The target is the lysozyme inhibitor LprI N-terminal domain-containing protein from Burkholderia.

Target sequence: MSGNRVMLRWYDETILVLKKIEPQEEPVPTFACAKAVLLTERVICGSFDLAGLDKSVDFSYRQALREARQNPADVVEIRRQQSAWLGERNRCGSDADCIQAAMKRQLEWYASKSF

Starting nanobody, numbered sequentially along the chain: QVQLQESGGGLVQAGGSLRLSCAASGNTDNILIMGWYRQAPGKEREFVAGITSSGSTKYADSVKGRFTISRDNAKNTVYLQMNSLKPEDTAVYYCAVIPLTGNVPNPMYTYWGQGTQVTVSS

A model of the two together, with the target as the first chain:
């Protein structure tokens, strides 16, 4: 829950600084936000946390494929799991909590393959 | 950075019980998996039990039915209840966690504790 965002709190000149987001900075997921038509994609494009989780899922997917590249059955399993998960994520619609939970579950799936 | 502190090891007679604990501190906002490995003298470190943040569990065949893993997400603490202990359970038990760090190149890095000795006498 502790964000990496800059927080300015004024009551007696106390300032909490976590992470500075530059004024022109926008969330950058793995897909083109200009072409996003799904409600789920639009929500991700407006959220630094969800865009970050999106990148983490994509990184984990690509890493899993690289590690399995010599085993066709594992590659099929990974591709099938990722595709099914994408459907689950998109069924969240615009519910940001649902989207976040789906992303964390998929990251757990990738982590559990190596644990 | 995640720091792990194990506790609960010790000497126990065969048939007895022990409860291991491992508390995670530091950057613990999202810990995806917590679990336990063990290493007996002269052997490779082996998986014992793991639990996801959603509560899904896995156990090594050698401990199924005797060991129970649980986790308190609010405290970032994982527990291993070890019942019906046998001399072959003697080992150093290591806590392991995989946290999520959403902005780093290696989101799935495993962190290890220093280990706690469990000795089961016959």
């Amino acid at each position: 829950m502790s964000g990496n965002r800059v927080m300015l709190r004024w009551y007696d000149e106390t300032i909490l600084v976590l992470k500075k987001i530059e004024p022109q900075e926008e969330p950058v997921p793995t897909f083109a936000c200009a072409k996003a038509v799904l409600l789920t994609e639009r929500v991700i494009c407006g959220s630094f946390d969800l865009a970050g989780l999106d990148k983490s899922v994509d990184f984990s997917y690509r890493q899993a494929l690289r590690e399995a590249r010599q085993n066709p059955a594992d590659v099929v399993e990974i591709r099938r799991q990722q595709s099914a998960w994408l459907g689950e994520r998109n069924r969240c619609g615009s519910d940001a909590d649902c989207i976040q939970a789906a992303m964390k579950r998929q990251l757990e799936w990738y982590a559990s393959k190596s644990f | 950075q995640v720091q792990l502190q194990e506790s609960g090891g010790g000497l126990v007679q065969a048939g007895g019980s022990l409860r291991l604990s491992c508390a995670a501190s530091g950057n613990t906002d999202n810990i995806l998996i917590m679990g336990w490995y063990r290493q007996a003298p002269g052997k490779e470190r082996e998986f014992v039990a793991g639990i996801t943040s959603s509560g899904s569990t896995k156990y090594a065949d050698s401990v199924k039915g005797r060991f129970t893993i649980s986790r308190d997400n609010a405290k970032n603490t994982v527990y291993l209840q070890m019942n019906s202990l046998k001399p072959e359970d003697t080992a150093v038990y290591y806590c392991a966690v995989i946290p999520l760090t959403g902005n780093v190149p290696n989101p799935m890095y495993t962190y290890w504790g220093q280990g706690t000795q469990v000795t089961v006498s016959s």

All structures and binding effects here are computed predictions, not measurements.

## Step 1: position 35

With arginine in place of the binder's Gly35, predicted binding drops. This CDR1 glycine only grazes the target's Phe115, and the variant has no reliable pose. There may be too little room here for a long, charged side chain.

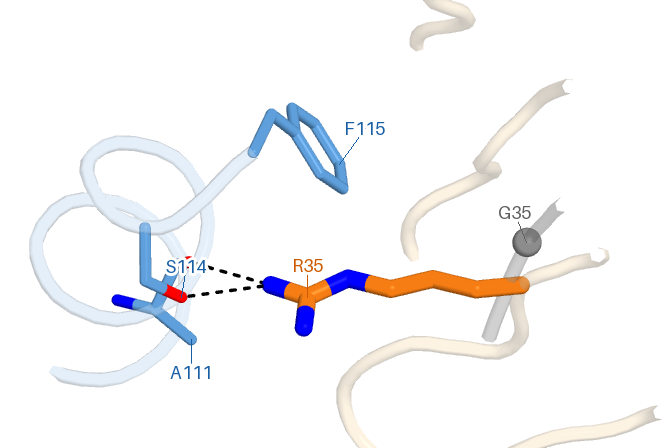
Arginine in place of Gly35 near target Ala111, Ser114 and Phe115, with the old residue gray, the new one orange and the target blue. These views use one predicted model apiece and draw its polar contacts as dashes; the discussion ignores those that don't recur across predictions.

## Step 2: positions 53 and 96

After isoleucine in place of Ser53 and glycine in place of Ala96, the binder likely binds much more loosely. In CDR2, Ser53 hydrogen-bonds to target Glu108 through both side chain and backbone, while Ala96 in CDR3 rests against target Phe115. Isoleucine has no polar side-chain group and glycine has no methyl to pack, so either could explain why the model cannot place this variant.

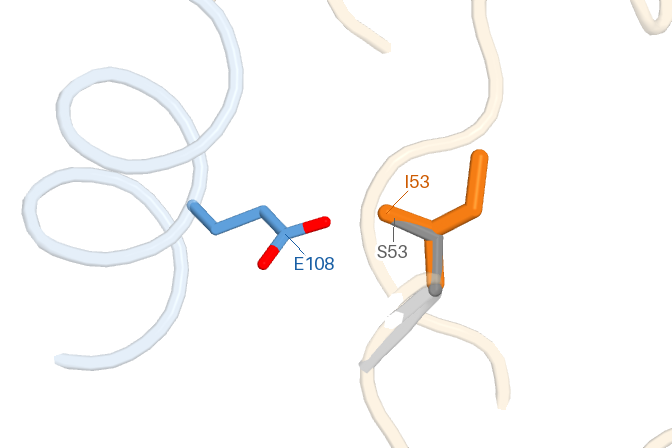
Isoleucine in place of Ser53, overlaid on the reference pose beside target Glu108.

## Step 3: position 102

The variant with glutamine in place of Gly102 is predicted to bind worse than the reference. This CDR3 glycine has no consistent contact to lose, and the variant's pose is uncertain, so the contacts leave the drop unexplained.

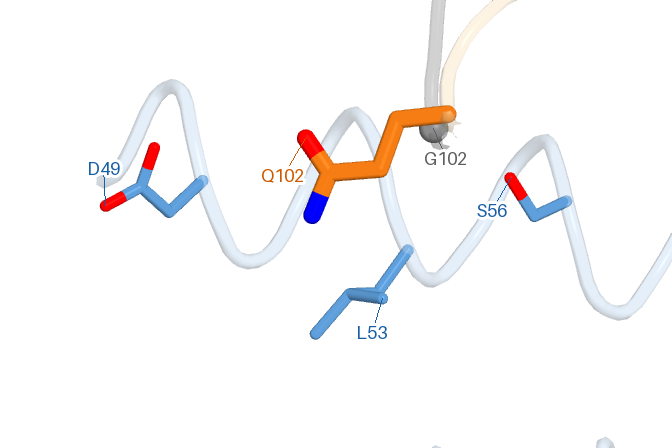
Glutamine in place of Gly102, with target Asp49, Leu53 and Ser56.

## Step 4: positions 32 and 35

The form with phenylalanine in place of Leu32 and proline in place of Gly35 performs far worse than the reference in the model. Leu32, in CDR1, lies against Leu107, Glu108 and Ala111 on a target helix. A rigid ring might not fit there, and proline could distort the binder's backbone near target Phe115. No dependable pose emerges, and the two effects cannot be separated.

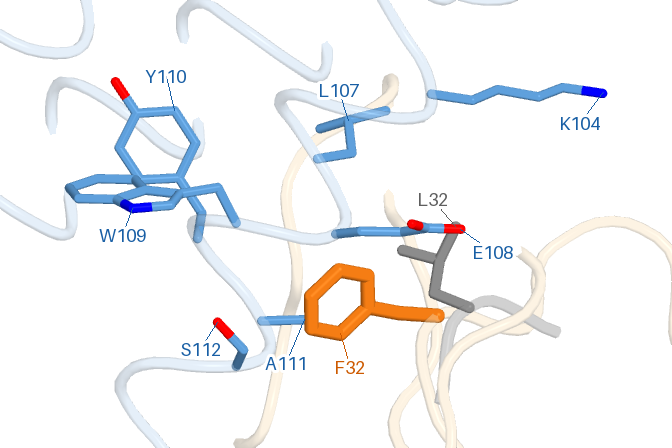
Phenylalanine in place of Leu32, overlaid on the reference pose near target Leu107, Glu108 and Ala111.

## Step 5: positions 100 and 105

With asparagine in place of Leu100 and leucine in place of Pro105, modelled binding falls sharply. Both sit in CDR3, where Leu100 meets target Leu107 and Pro105 just brushes target Phe59. The variant does not dock convincingly, perhaps because a polar amide replaces a hydrophobic contact, or because the loop loses proline's stiffness.

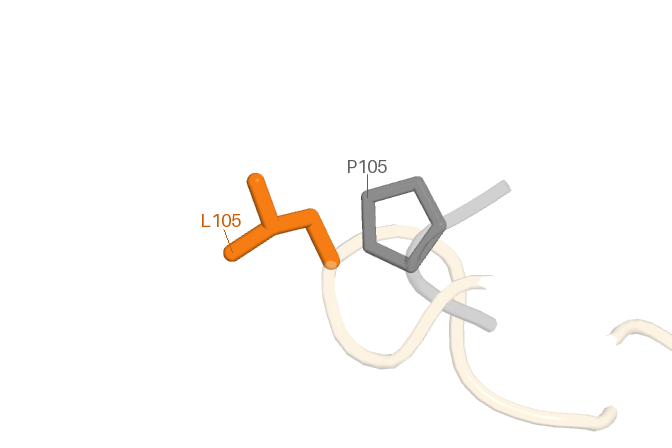
Leucine in place of Pro105, overlaid on the reference pose, with no target residue close enough to draw.

## Step 6: position 58

After arginine in place of Lys58, the binder likely binds as before. The CDR2 lysine hardly reaches target Ser112, whereas arginine hydrogen-bonds to the backbone of target Phe115. The binder's Leu100, Asn103 and Val104 also pick up target Leu53, Gly52 and Ser56, respectively. However, Ser54 loses its hydrogen bond to target Glu108, and Met108 lets go of target Leu107. Gains and losses seem to cancel, and the reference keeps its lysine.

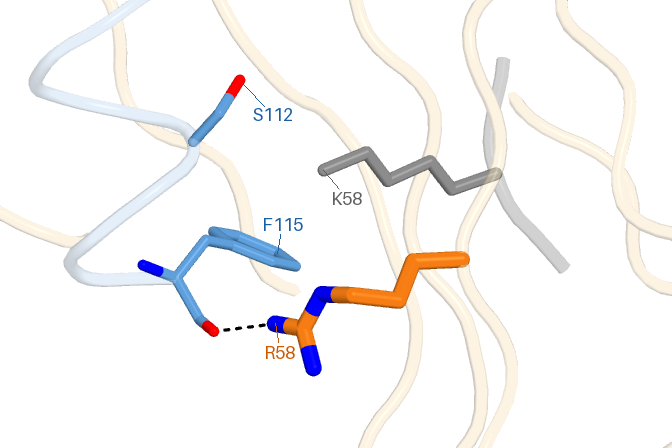
Arginine in place of Lys58, with target Ser112 and Phe115.

## Step 7: position 108

The variant with phenylalanine in place of the binder's Met108 is judged worse for predicted binding. This CDR3 methionine nestles against target Leu107 and Ala111, and the variant has no trustworthy pose. Both side chains are hydrophobic, so methionine's slim, flexible shape may be what matters.

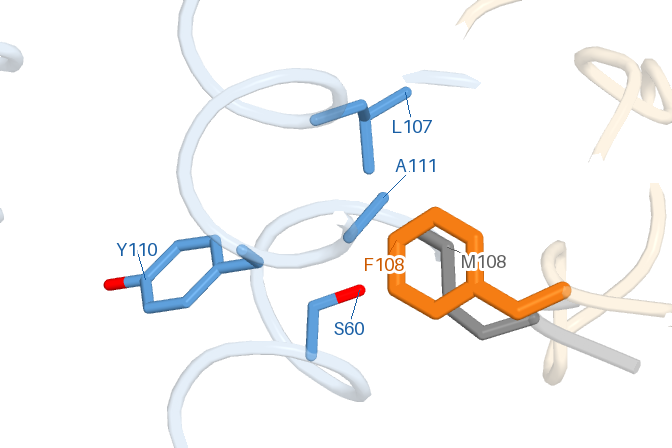
Phenylalanine in place of Met108, with target Ser60, Leu107, Tyr110 and Ala111.

## Step 8: positions 29 and 32

The form with leucine in place of Asp29 and arginine in place of Leu32 is predicted to perform far worse than the reference. Asp29, in CDR1, has no lasting target contact, while Leu32 covers target Leu107, Glu108 and Ala111. A charge on that largely nonpolar patch is a plausible reason the pose becomes unreliable, though the mutation at 29 could contribute.

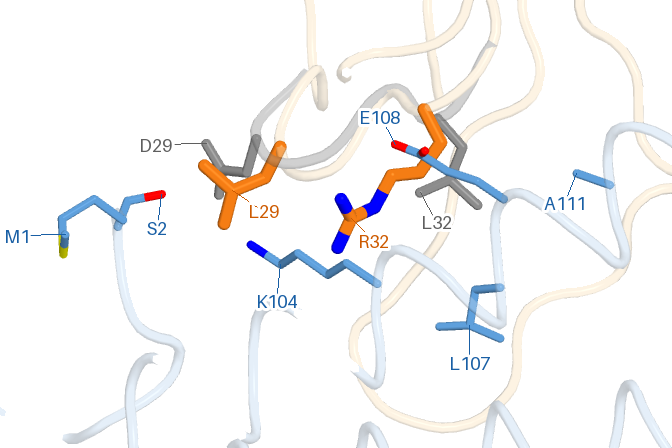
Arginine in place of Leu32 and leucine in place of Asp29, overlaid on the reference pose near target Lys104, Leu107, Glu108 and Ala111.

## Step 9: position 53

With lysine in place of Ser53, binding drops, per the model. A positive charge looks like a natural partner for target Glu108, yet the complex is no longer predicted with confidence. Lysine's single amino group may be poorly placed to make up for serine's hydrogen bonding, which suggests that charge alone is not enough.

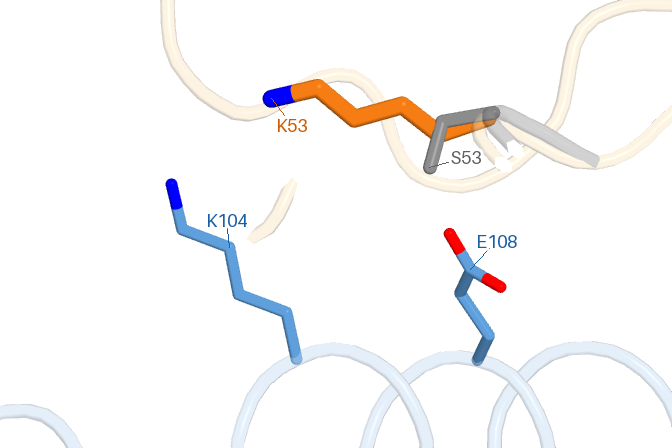
Lysine in place of Ser53, with target Lys104 and Glu108.

## Step 10: position 102

After proline in place of Gly102, the binder likely binds much more tightly. Where glycine made no regular contact, the proline ring sits against target Leu53. Framework Tyr37 gains a hydrogen bond to the backbone of target Phe115, and Ser54's backbone gains one to target Glu108, although Met108 loses target Leu107. Proline probably stiffens CDR3 while offering a compact nonpolar surface, neither of which glutamine would do. This variant becomes the reference.

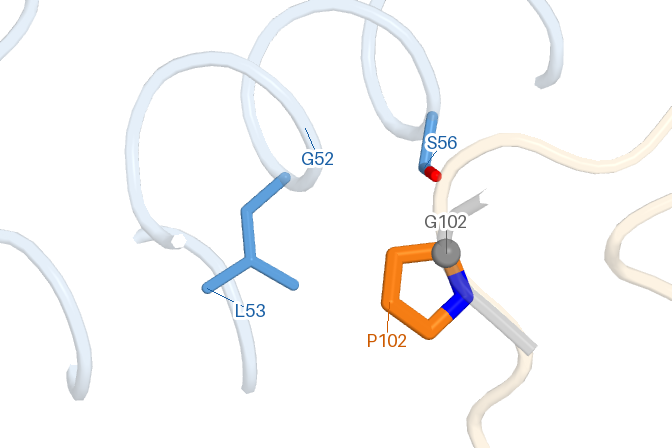
Proline in place of Gly102, with target Gly52, Leu53 and Ser56.

## Step 11: positions 52 and 53

The variant with tyrosine in place of Thr52 and aspartate in place of Ser53 is judged far worse in the prediction. Both original CDR2 residues engage target Glu108, threonine by packing and serine by hydrogen bonds. Aspartate would bring a negative charge up to that glutamate, and tyrosine may crowd it. Either could account for the lack of a credible pose.

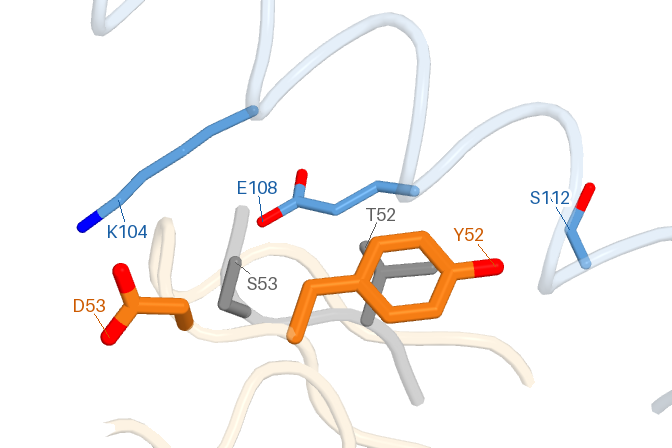
Tyrosine in place of Thr52 and aspartate in place of Ser53, with target Lys104, Glu108 and Ser112.

## Step 12: positions 30 and 100

The form with glutamate in place of Asn30 and phenylalanine in place of Leu100 outperforms the reference in predicted binding. Asn30 in CDR1, initially hydrogen-bonded to target Lys104, only skims it in the reference, whereas the longer, charged glutamate forms a salt bridge. Leu100 by now leans on that same lysine, and phenylalanine's broader ring spans target Leu53, Lys104 and Leu107. The binder's Met108 also reaches target Ser60. Both mutations look helpful, but neither is tested alone. They carry forward together in the new reference.

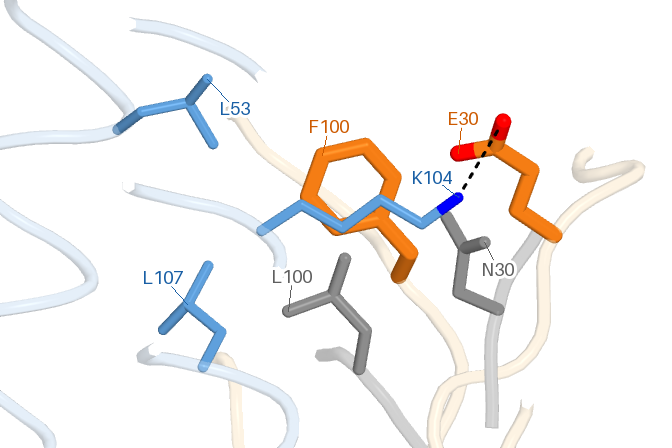
Phenylalanine in place of Leu100 and glutamate in place of Asn30, with target Leu53, Lys104 and Leu107.

## Step 13: positions 102 and 103

With threonine in place of both Pro102 and Asn103, predicted binding falls steeply, and the pose is left in doubt. Pro102 contacts target Leu53, while its CDR3 neighbor Asn103 lightly touches target Phe48 and Gly52. Given step 10, losing proline is the likelier cause, but the second threonine may matter too.

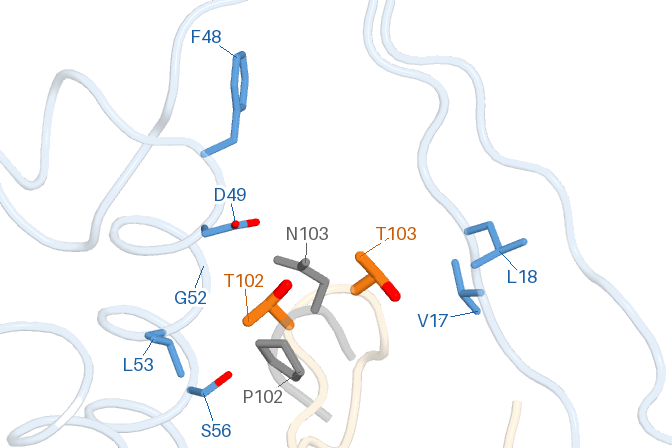
Threonine in place of Pro102 and Asn103, with target Phe48, Gly52 and Leu53.

## Step 14: positions 103 and 108

After lysine in place of Asn103 and arginine in place of Met108, the binder is expected to bind far more loosely. Asn103 is peripheral, but Met108 in the reference tucks against target Ser60, Leu107, Tyr110 and Ala111. Burying a charge among these uncharged residues would be costly and may explain why no clear pose forms. The lysine's share is unknown.

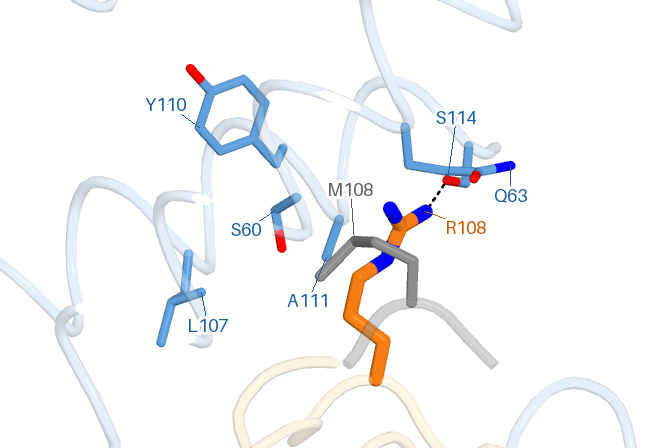
Arginine in place of Met108, with target Ser60, Leu107, Tyr110 and Ala111.

## Step 15: positions 53 and 104

The variant with arginine in place of Ser53 and proline in place of Val104 is predicted to bind better than the reference. Arg53 trades serine's hydrogen bonds for a salt bridge with target Glu108, and lies along both that residue and target Lys104. Its flat guanidinium group may pair with the glutamate in a way lysine could not, though lysine was tried on an earlier reference. In CDR3, Val104 had no stable contact and Pro104 only grazes target Ser56, but it could help by stiffening the loop. The credit cannot be divided, and both mutations enter the reference.

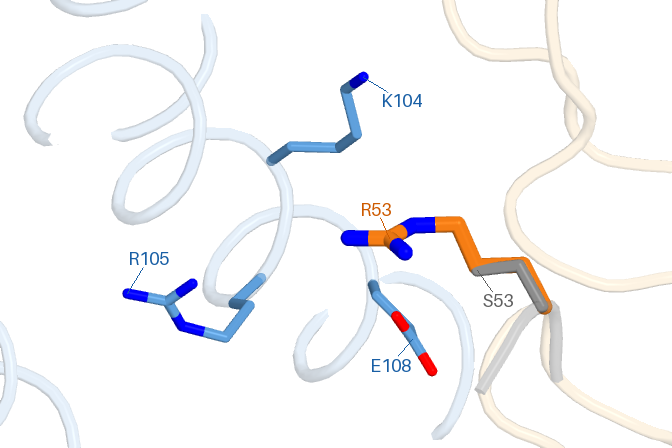
Arginine in place of Ser53, with target Lys104, Arg105 and Glu108.

## Step 16: positions 35 and 107

The form with alanine in place of Gly35 and glycine in place of Pro107 fares far worse than the reference in modelled binding. Ala35 touches target Phe115 as faintly as glycine did. In CDR3, Pro107 rests on target Ser56 and Phe59, while Gly107 keeps only a trace of the Phe59 contact. The pose shifts: the binder's Tyr37 loses its packing and hydrogen bond with Phe115, and Lys58 leaves the backbone of target Ser112 to take over both roles. A looser CDR3 could be responsible, as could crowding from alanine's methyl.

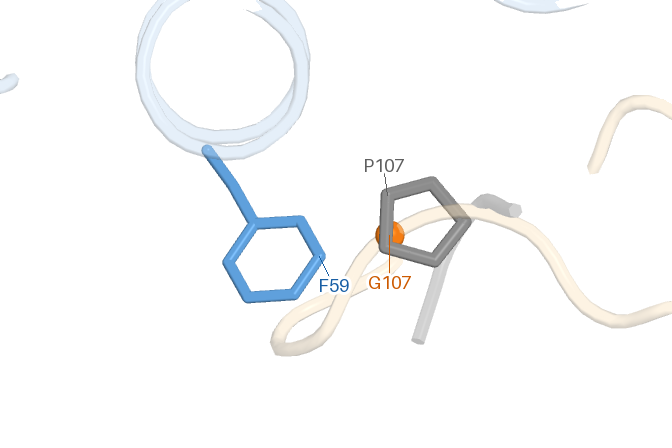
Glycine in place of Pro107 beside target Phe59, with the old binder overlaid on the new pose.

## What the target wants

The best design is the reference from step 15, carrying Glu30, Arg53, Phe100, Pro102 and Pro104. Its interface is confidently modelled, and its predicted binding is far better than that of the starting nanobody.

Final sequence: QVQLQESGGGLVQAGGSLRLSCAASGNTDEILIMGWYRQAPGKEREFVAGITRSGSTKYADSVKGRFTISRDNAKNTVYLQMNSLKPEDTAVYYCAVIPFTPNPPNPMYTYWGQGTQVTVSS

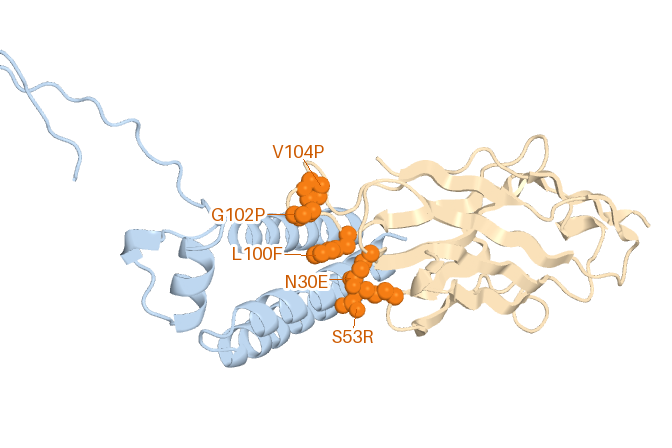
The final complex, with the target pale blue, the binder pale orange and side chains that differ from the start as orange spheres.

The predictions favor hydrophobic cover over the target's helical face and Phe115. The binder's Leu32 and Phe100 cover target Leu107, with Phe100 also reaching Leu53, and flexible Met108 fits against target Ser60, Tyr110 and Ala111. Binder residues Ile33, Tyr37, Phe47, Ala96 and Ile98 surround target Phe115, while Tyr37 and Lys58 hydrogen-bond to the target's backbone.

The target's charges call for well-placed partners: Glu30 for Lys104, and Arg53, supported by hydrogen bonds from Thr52 and Ser54, for Glu108. Prolines in CDR3 are favored too. Pro107 lies on target Ser56 and Phe59, and Pro102 gives the only gain traceable to one mutation, perhaps through loop shape, since it is not among the final model's main contacts.

The predictions argue against arginine at binder position 35, lysine at 53, glutamine at 102 and phenylalanine at 108. More tentatively, since the evidence comes from paired mutations, they favor keeping glycine at 35 and avoiding charge or extra bulk at 32, an acidic or purely hydrophobic residue at 53, a polar one at 100, charge at 108, and any loss of the CDR3 prolines.